Interviewer: What is the target?

Designer: A CpsD/CapB family tyrosine-protein kinase from Sporolactobacillus, possibly just one domain of it. The site combines a helical surface with neighboring loops and the C-terminal tail.

Interviewer: Here is the target sequence: MKKRHDFDRPKLFFNSRMRSGSLCAEQYRIIRSNLDILQKRNAFKSLLITSPGKKEGKTTVAINLAVLMARQGNRVLIIDADALHPVIHQFFSLNNNEGLIDVLKKKESIESLVQETAAKNLYVLAGKSIDPETAEWIGIEQISDLMNEAAAHFDRIIVDASSVLMHSSTPLFANRCDGTVIVAKTNATRKKAINEAKEKLIQAQAKILGLILNDYPVLKQYLA

And the starting 87-residue minibinder: MTPEEKFNFIFEEFIEAVKKEGGEVGITFLIAFFQLIKEADSEEERKFYREELKKNSKEMEEVLKEAGEDPEFIKFFMKLLKKIAKK

How do they meet?

Designer: The binder's second helix runs across target T60, N64 and F91. Its first helix lies beside target S22, V218 and Y222, and its fourth covers target R71, F92 and A118. All structures here are computed, and every effect on binding comes from a calculated interface score rather than an experiment. Each mutant is compared with the template, the best binder so far.

Interviewer: What happens with F9K and K83N?

Designer: The pair is predicted to boost binding and becomes the template. Lysine 9 rests against target V218 as the phenylalanine did, while asparagine 83 adds a hydrogen bond to an existing contact with target S93. Binder E13 also gains a hydrogen bond to target Y216, and binder I10 reaches target L219. These additions may explain the gain, but neither substitution can be credited alone.

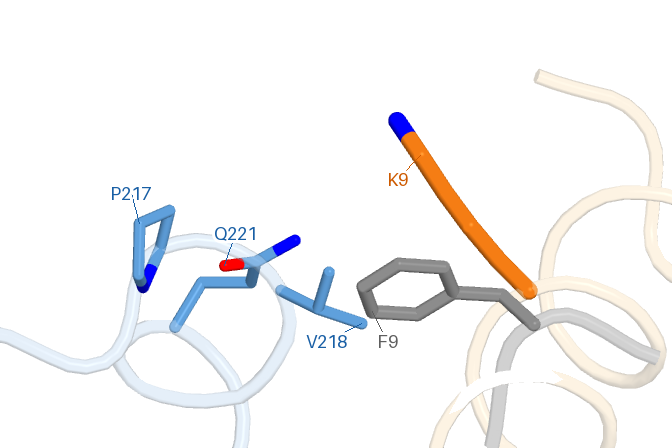
F9K near target P217, V218 and Q221, with the old side chain gray, the new one orange and target residues blue. The close-ups each come from a single predicted structure, whose polar contacts are dashed; the text goes by what most predictions agree on, which may be fewer bonds.

Interviewer: And E69R with D70N, in the binder's loop?

Designer: Predicted affinity decreases sharply. Both acids formed salt bridges with target R71. Now arginine 69 puts a positive charge beside it, and neutral asparagine 70 hardly reaches it. Trading attraction for repulsion is the likely cost.

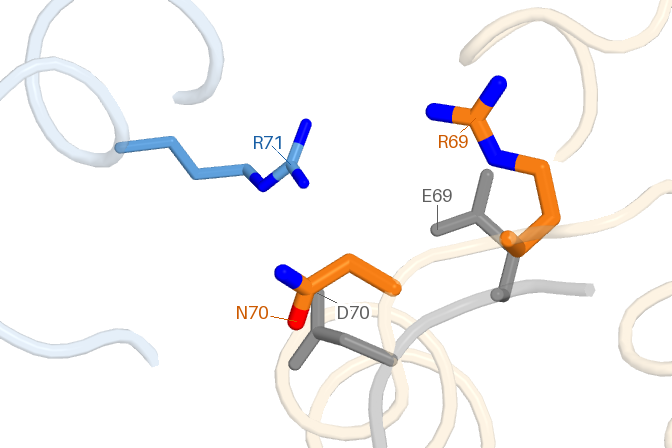
E69R and D70N beside target R71.

Interviewer: What about E24Q and L80A?

Designer: The calculation finds little difference, so the template stays. Glutamine 24 gives up a salt bridge with target R71 but hydrogen-bonds to both R71 and N64. Alanine 80 loses the leucine's contacts with target F91 and F92. Either both changes are tolerated or their effects cancel.

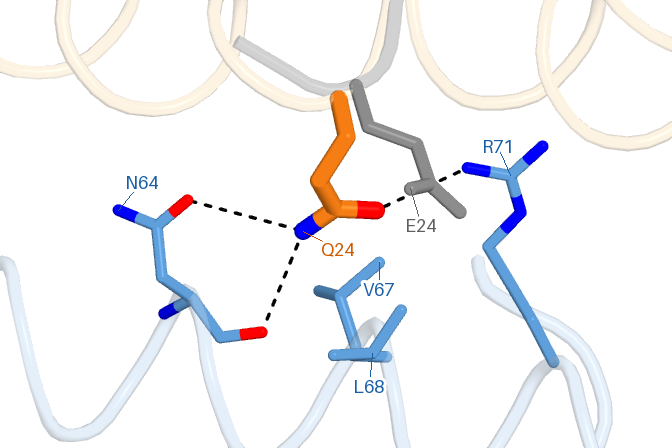
E24Q among target N64, V67, L68 and R71.

Interviewer: How do E21N and F76R fare?

Designer: They are strongly disfavored by the calculation, and the binder shifts position. Binder E21 hydrogen-bonded to the target backbone from S22 to A25, where a helix begins; the shorter asparagine only grazes the target. Binder F76 lay against target V67, F92, A118 and A119. Arginine bonds to the backbone of target T117 and A118 but leaves most of that nonpolar patch. Either loss could matter.

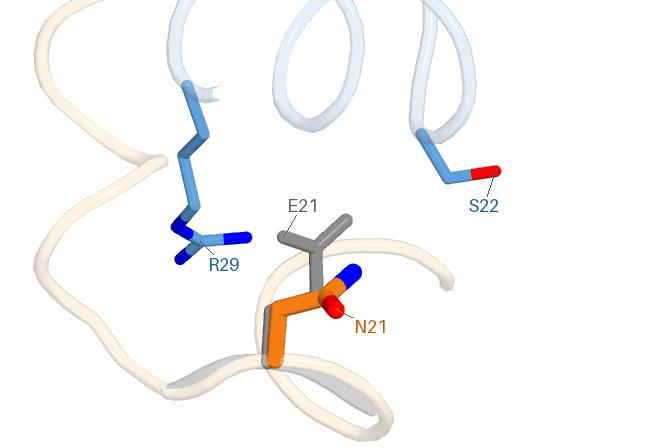
E21N near target S22 and R29, with the old binder laid onto the new pose.

Interviewer: Suppose the substitutions are E13K and A17V.

Designer: That mutant is inferior by the score. Lysine 13 still touches target Y216 and V218 but lacks the glutamate's hydrogen bond to Y216, plausibly because it cannot accept one from the tyrosine hydroxyl. Valine 17, like the alanine, makes only marginal contact.

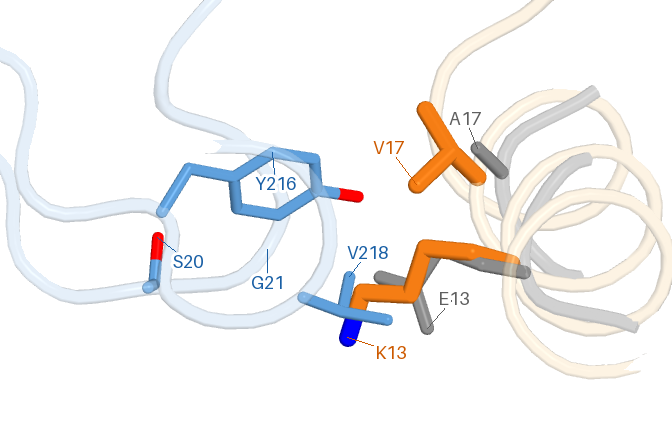
E13K and A17V near target S20, G21, Y216 and V218.

Interviewer: What do I27W and T28Q do?

Designer: They are predicted to diminish binding greatly. Binder I27 sat against target N64, whereas tryptophan reaches target V67, F91, F92 and A119. Glutamine 28 loses the threonine's hydrogen bond to target N64 and its contacts with T60 and L223. The binder moves, and its I10 leaves the target's tail. The larger side chains seem to find new partners at the expense of the overall fit.

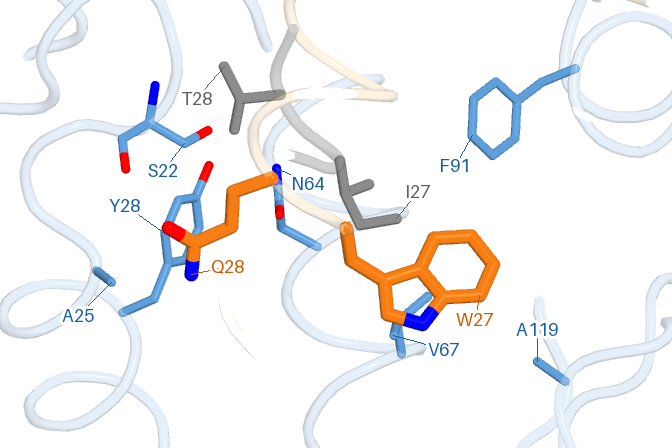
I27W and T28Q among target A25, Y28, N64, V67, F91 and A119.

Interviewer: And E21R together with F34L?

Designer: This pair is far inferior by the score. Arginine 21 keeps only a contact with target S22, losing the backbone hydrogen bonds. The exposed NH groups at the start of a helix suit a carboxylate, and an arginine side chain cannot accept bonds from them. Leucine 34 retains target Q90 and F91 but loses V87, which may add to the cost.

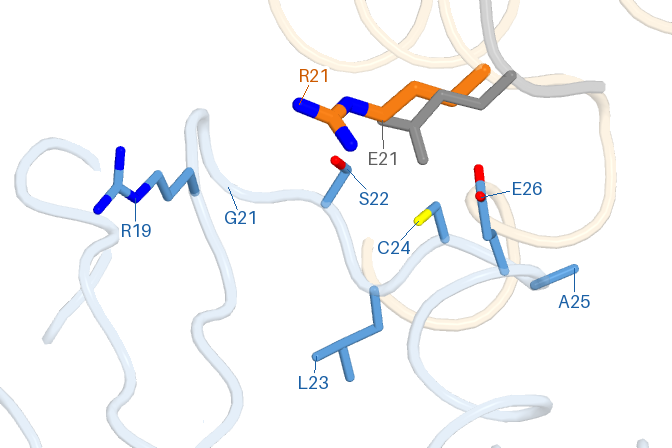
E21R beside the target stretch from G21 to E26.

Interviewer: What comes of A17G and L30K?

Designer: The calculation disfavors them heavily and cannot place the binder with confidence, so the new contacts are unknown. Binder L30 lay on target F91, a nonpolar neighbor ill suited to a charge. Binder A17 scarcely met the target, but glycine could loosen its helix.

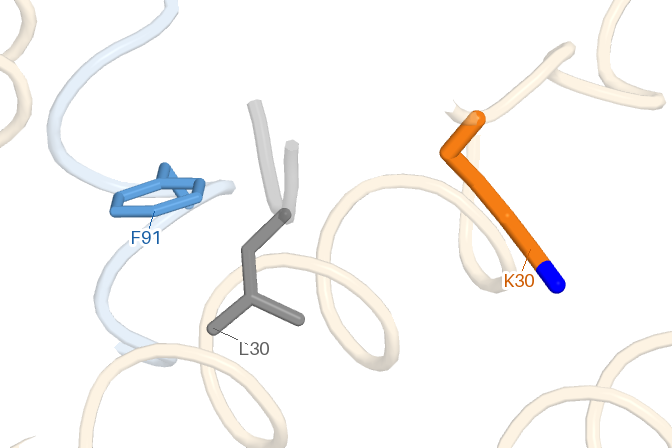
L30K near target F91, with the mutant laid onto the earlier design's pose.

Interviewer: How about E21K with A32M?

Designer: Predicted affinity decreases. Lysine 21 finds a salt bridge with target E26, and methionine 32 packs against target Y216, V218 and L219, where alanine made little contact. Yet the glutamate's bonds to the target backbone are gone again. Asparagine, arginine and lysine all lose them, which points to glutamate as the better fit, though each comes with a second substitution.

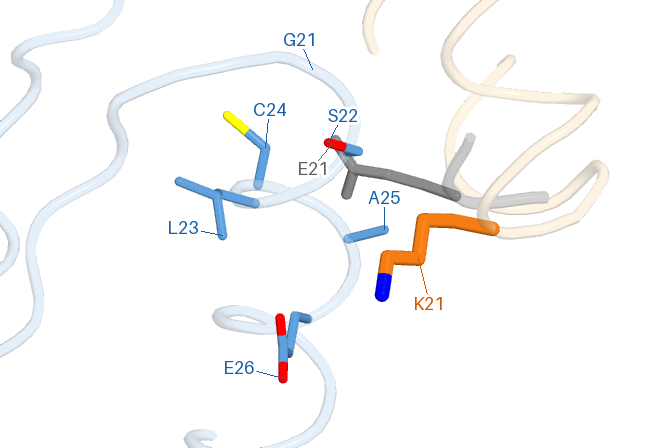
E21K alongside target G21 through E26.

Interviewer: What is the result for L36F and K38H?

Designer: A large decrease in predicted affinity. Phenylalanine 36 touches target Y222 as leucine did. Histidine 38 keeps the hydrogen bond to target Q90 but loses V87. Elsewhere, binder I10 parts from target L219 and binder E13 from target Y216. The tail may be disturbed, but the local contacts hardly explain so large a drop.

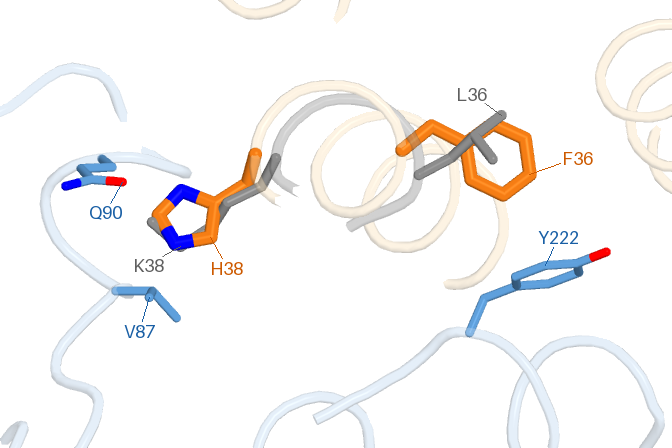
L36F and K38H with target V87, Q90 and Y222.

Interviewer: And I31L with L80V?

Designer: This mutant is favored by the calculation and takes over as the template, keeping F9K and K83N. Leucine 31 meets the same target residues as isoleucine: T60, I63 and F91. Valine 80 holds target F91 but lets go of F92. The contacts don't explain the gain. Leucine may fit better or steady the helix, but its share cannot be separated from the valine's.

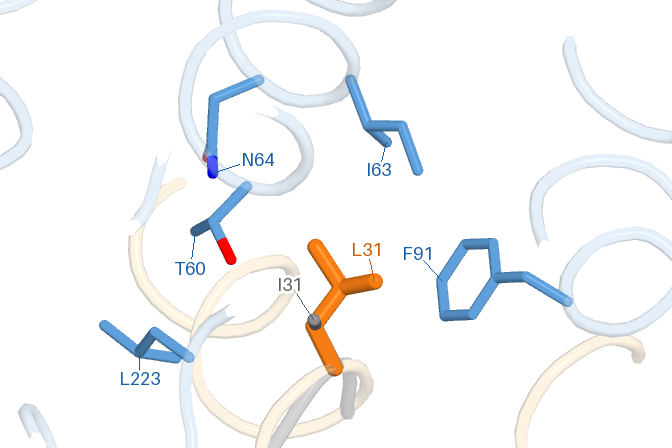
I31L among target T60, I63, N64, F91 and L223.

Interviewer: Where do F29I and F73D lead?

Designer: They are predicted to diminish binding substantially. The ring of binder F29 lay against target Y216 and L219, while isoleucine loses Y216 and merely brushes L219. Aspartate 73 replaces a ring packed on target R71 with a salt bridge, but binder E24 stops packing there. The new charge pair apparently cannot make up for the lost aromatic contacts.

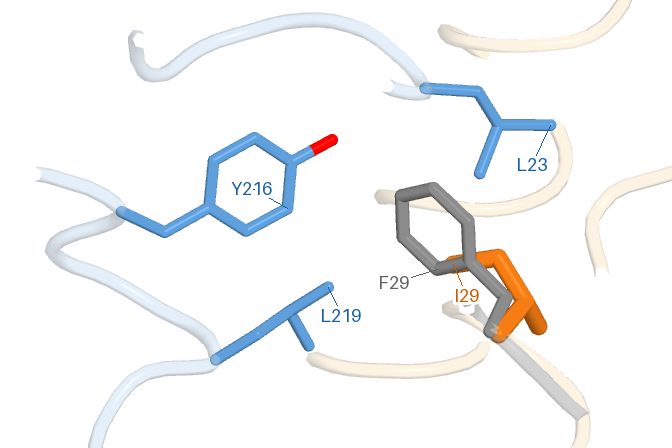
F29I near target L23, Y216 and L219.

Interviewer: What if L36F is paired with K79W?

Designer: The calculation disfavors it. Tryptophan 79 extends the lysine's contact with target A118 to F92 and S93, and phenylalanine 36 remains on target Y222. The contacts offer no clear cause. Both mutants containing L36F fall behind, which casts suspicion on it without isolating it.

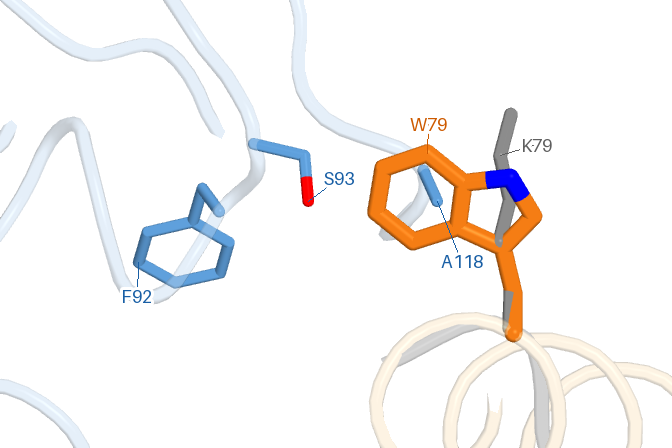
K79W beside target F92, S93 and A118.

Interviewer: What about I27A and E72A?

Designer: By the score they are much inferior, and no reliable binding arrangement emerges. Binder I27 rested on target N64, and binder E72 on target K120. Alanine probably leaves a gap at position 27, and at 72 it removes an acid from beside a lysine.

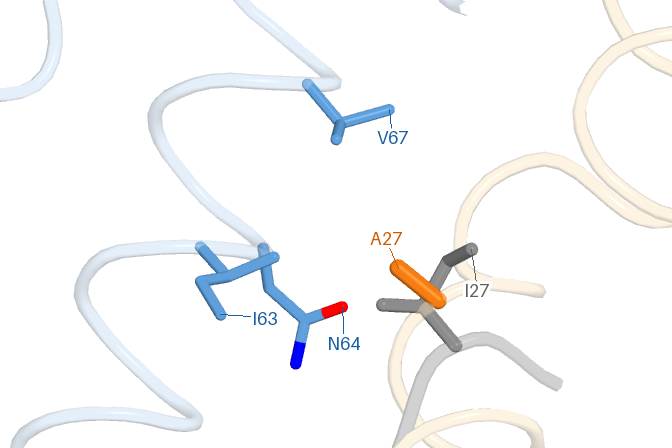
I27A near target I63, N64 and V67.

Interviewer: And I27E with F29V?

Designer: Predicted affinity decreases steeply, again with the binder's placement uncertain. Glutamate would bring a charge where isoleucine packed on target N64, and valine is probably too short to span target Y216 and L219. Larger, smaller and charged replacements at binder position 27 all appear in poor mutants, suggesting a need for a medium nonpolar side chain.

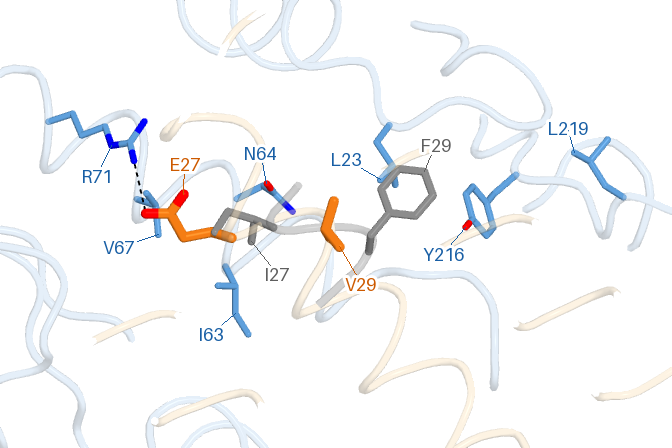
I27E and F29V near target I63, N64, V67, Y216 and L219.

Interviewer: How do E69D and F73S compare?

Designer: They are inferior to the template by the score. The shorter aspartate 69 loses its salt bridge with target R71. Serine 73 hydrogen-bonds to that arginine in place of the ring's packing, and binder E24 loses its own salt bridge there. An acid at 69 seems to need reach as well as charge.

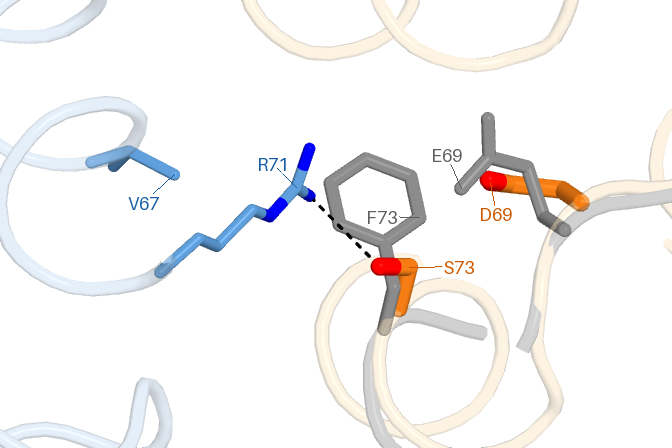
E69D and F73S near target V67 and R71.

Interviewer: Which design comes out best overall?

Designer: The one carrying F9K, I31L, L80V and K83N. Its predicted affinity is far higher than the starting binder's, and its interface is modelled with confidence.

Its sequence is: MTPEEKFNKIFEEFIEAVKKEGGEVGITFLLAFFQLIKEADSEEERKFYREELKKNSKEMEEVLKEAGEDPEFIKFFMKVLKNIAKK

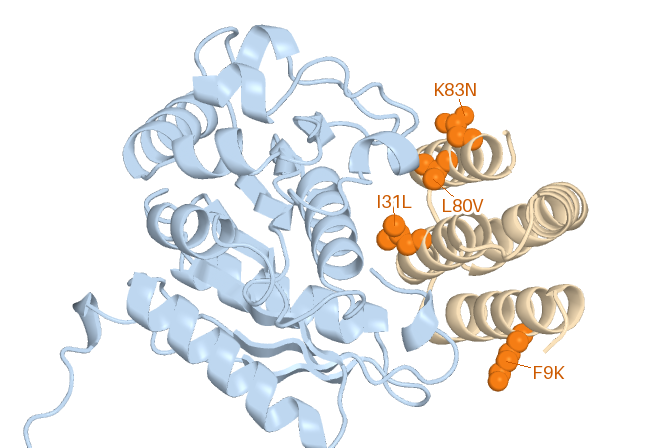
The final complex, with the target pale blue, the binder pale orange and side chains that differ from the start as orange spheres.

Interviewer: So what does this target want from a binder?

Designer: Since the substitutions come in pairs, preferences at single positions are inferences. The predictions favor a nonpolar second helix: binder I27 against target N64, binder L30, L31 and F34 around target F91, and binder F29's ring on target Y216 and L219. The fourth helix adds binder F76 on the target's V67 and F92 patch, and a modest aliphatic side chain suffices at 80.

Around that core, they favor well-placed polar groups: binder E21 at the start of the target helix bearing C24 and A25, binder E13 at target Y216, and binder T28 at target N64. Target R71 appears best served by binder E69 and D70, with binder F73 packed alongside.

They disfavor positive charge at binder positions 13, 21 and 69, charge at 27 or 30, and loss of the rings at 29, 73 and 76. Extra bulk at 27, 36 or 79 brings no predicted benefit in these mutants, even where it touches more of the target.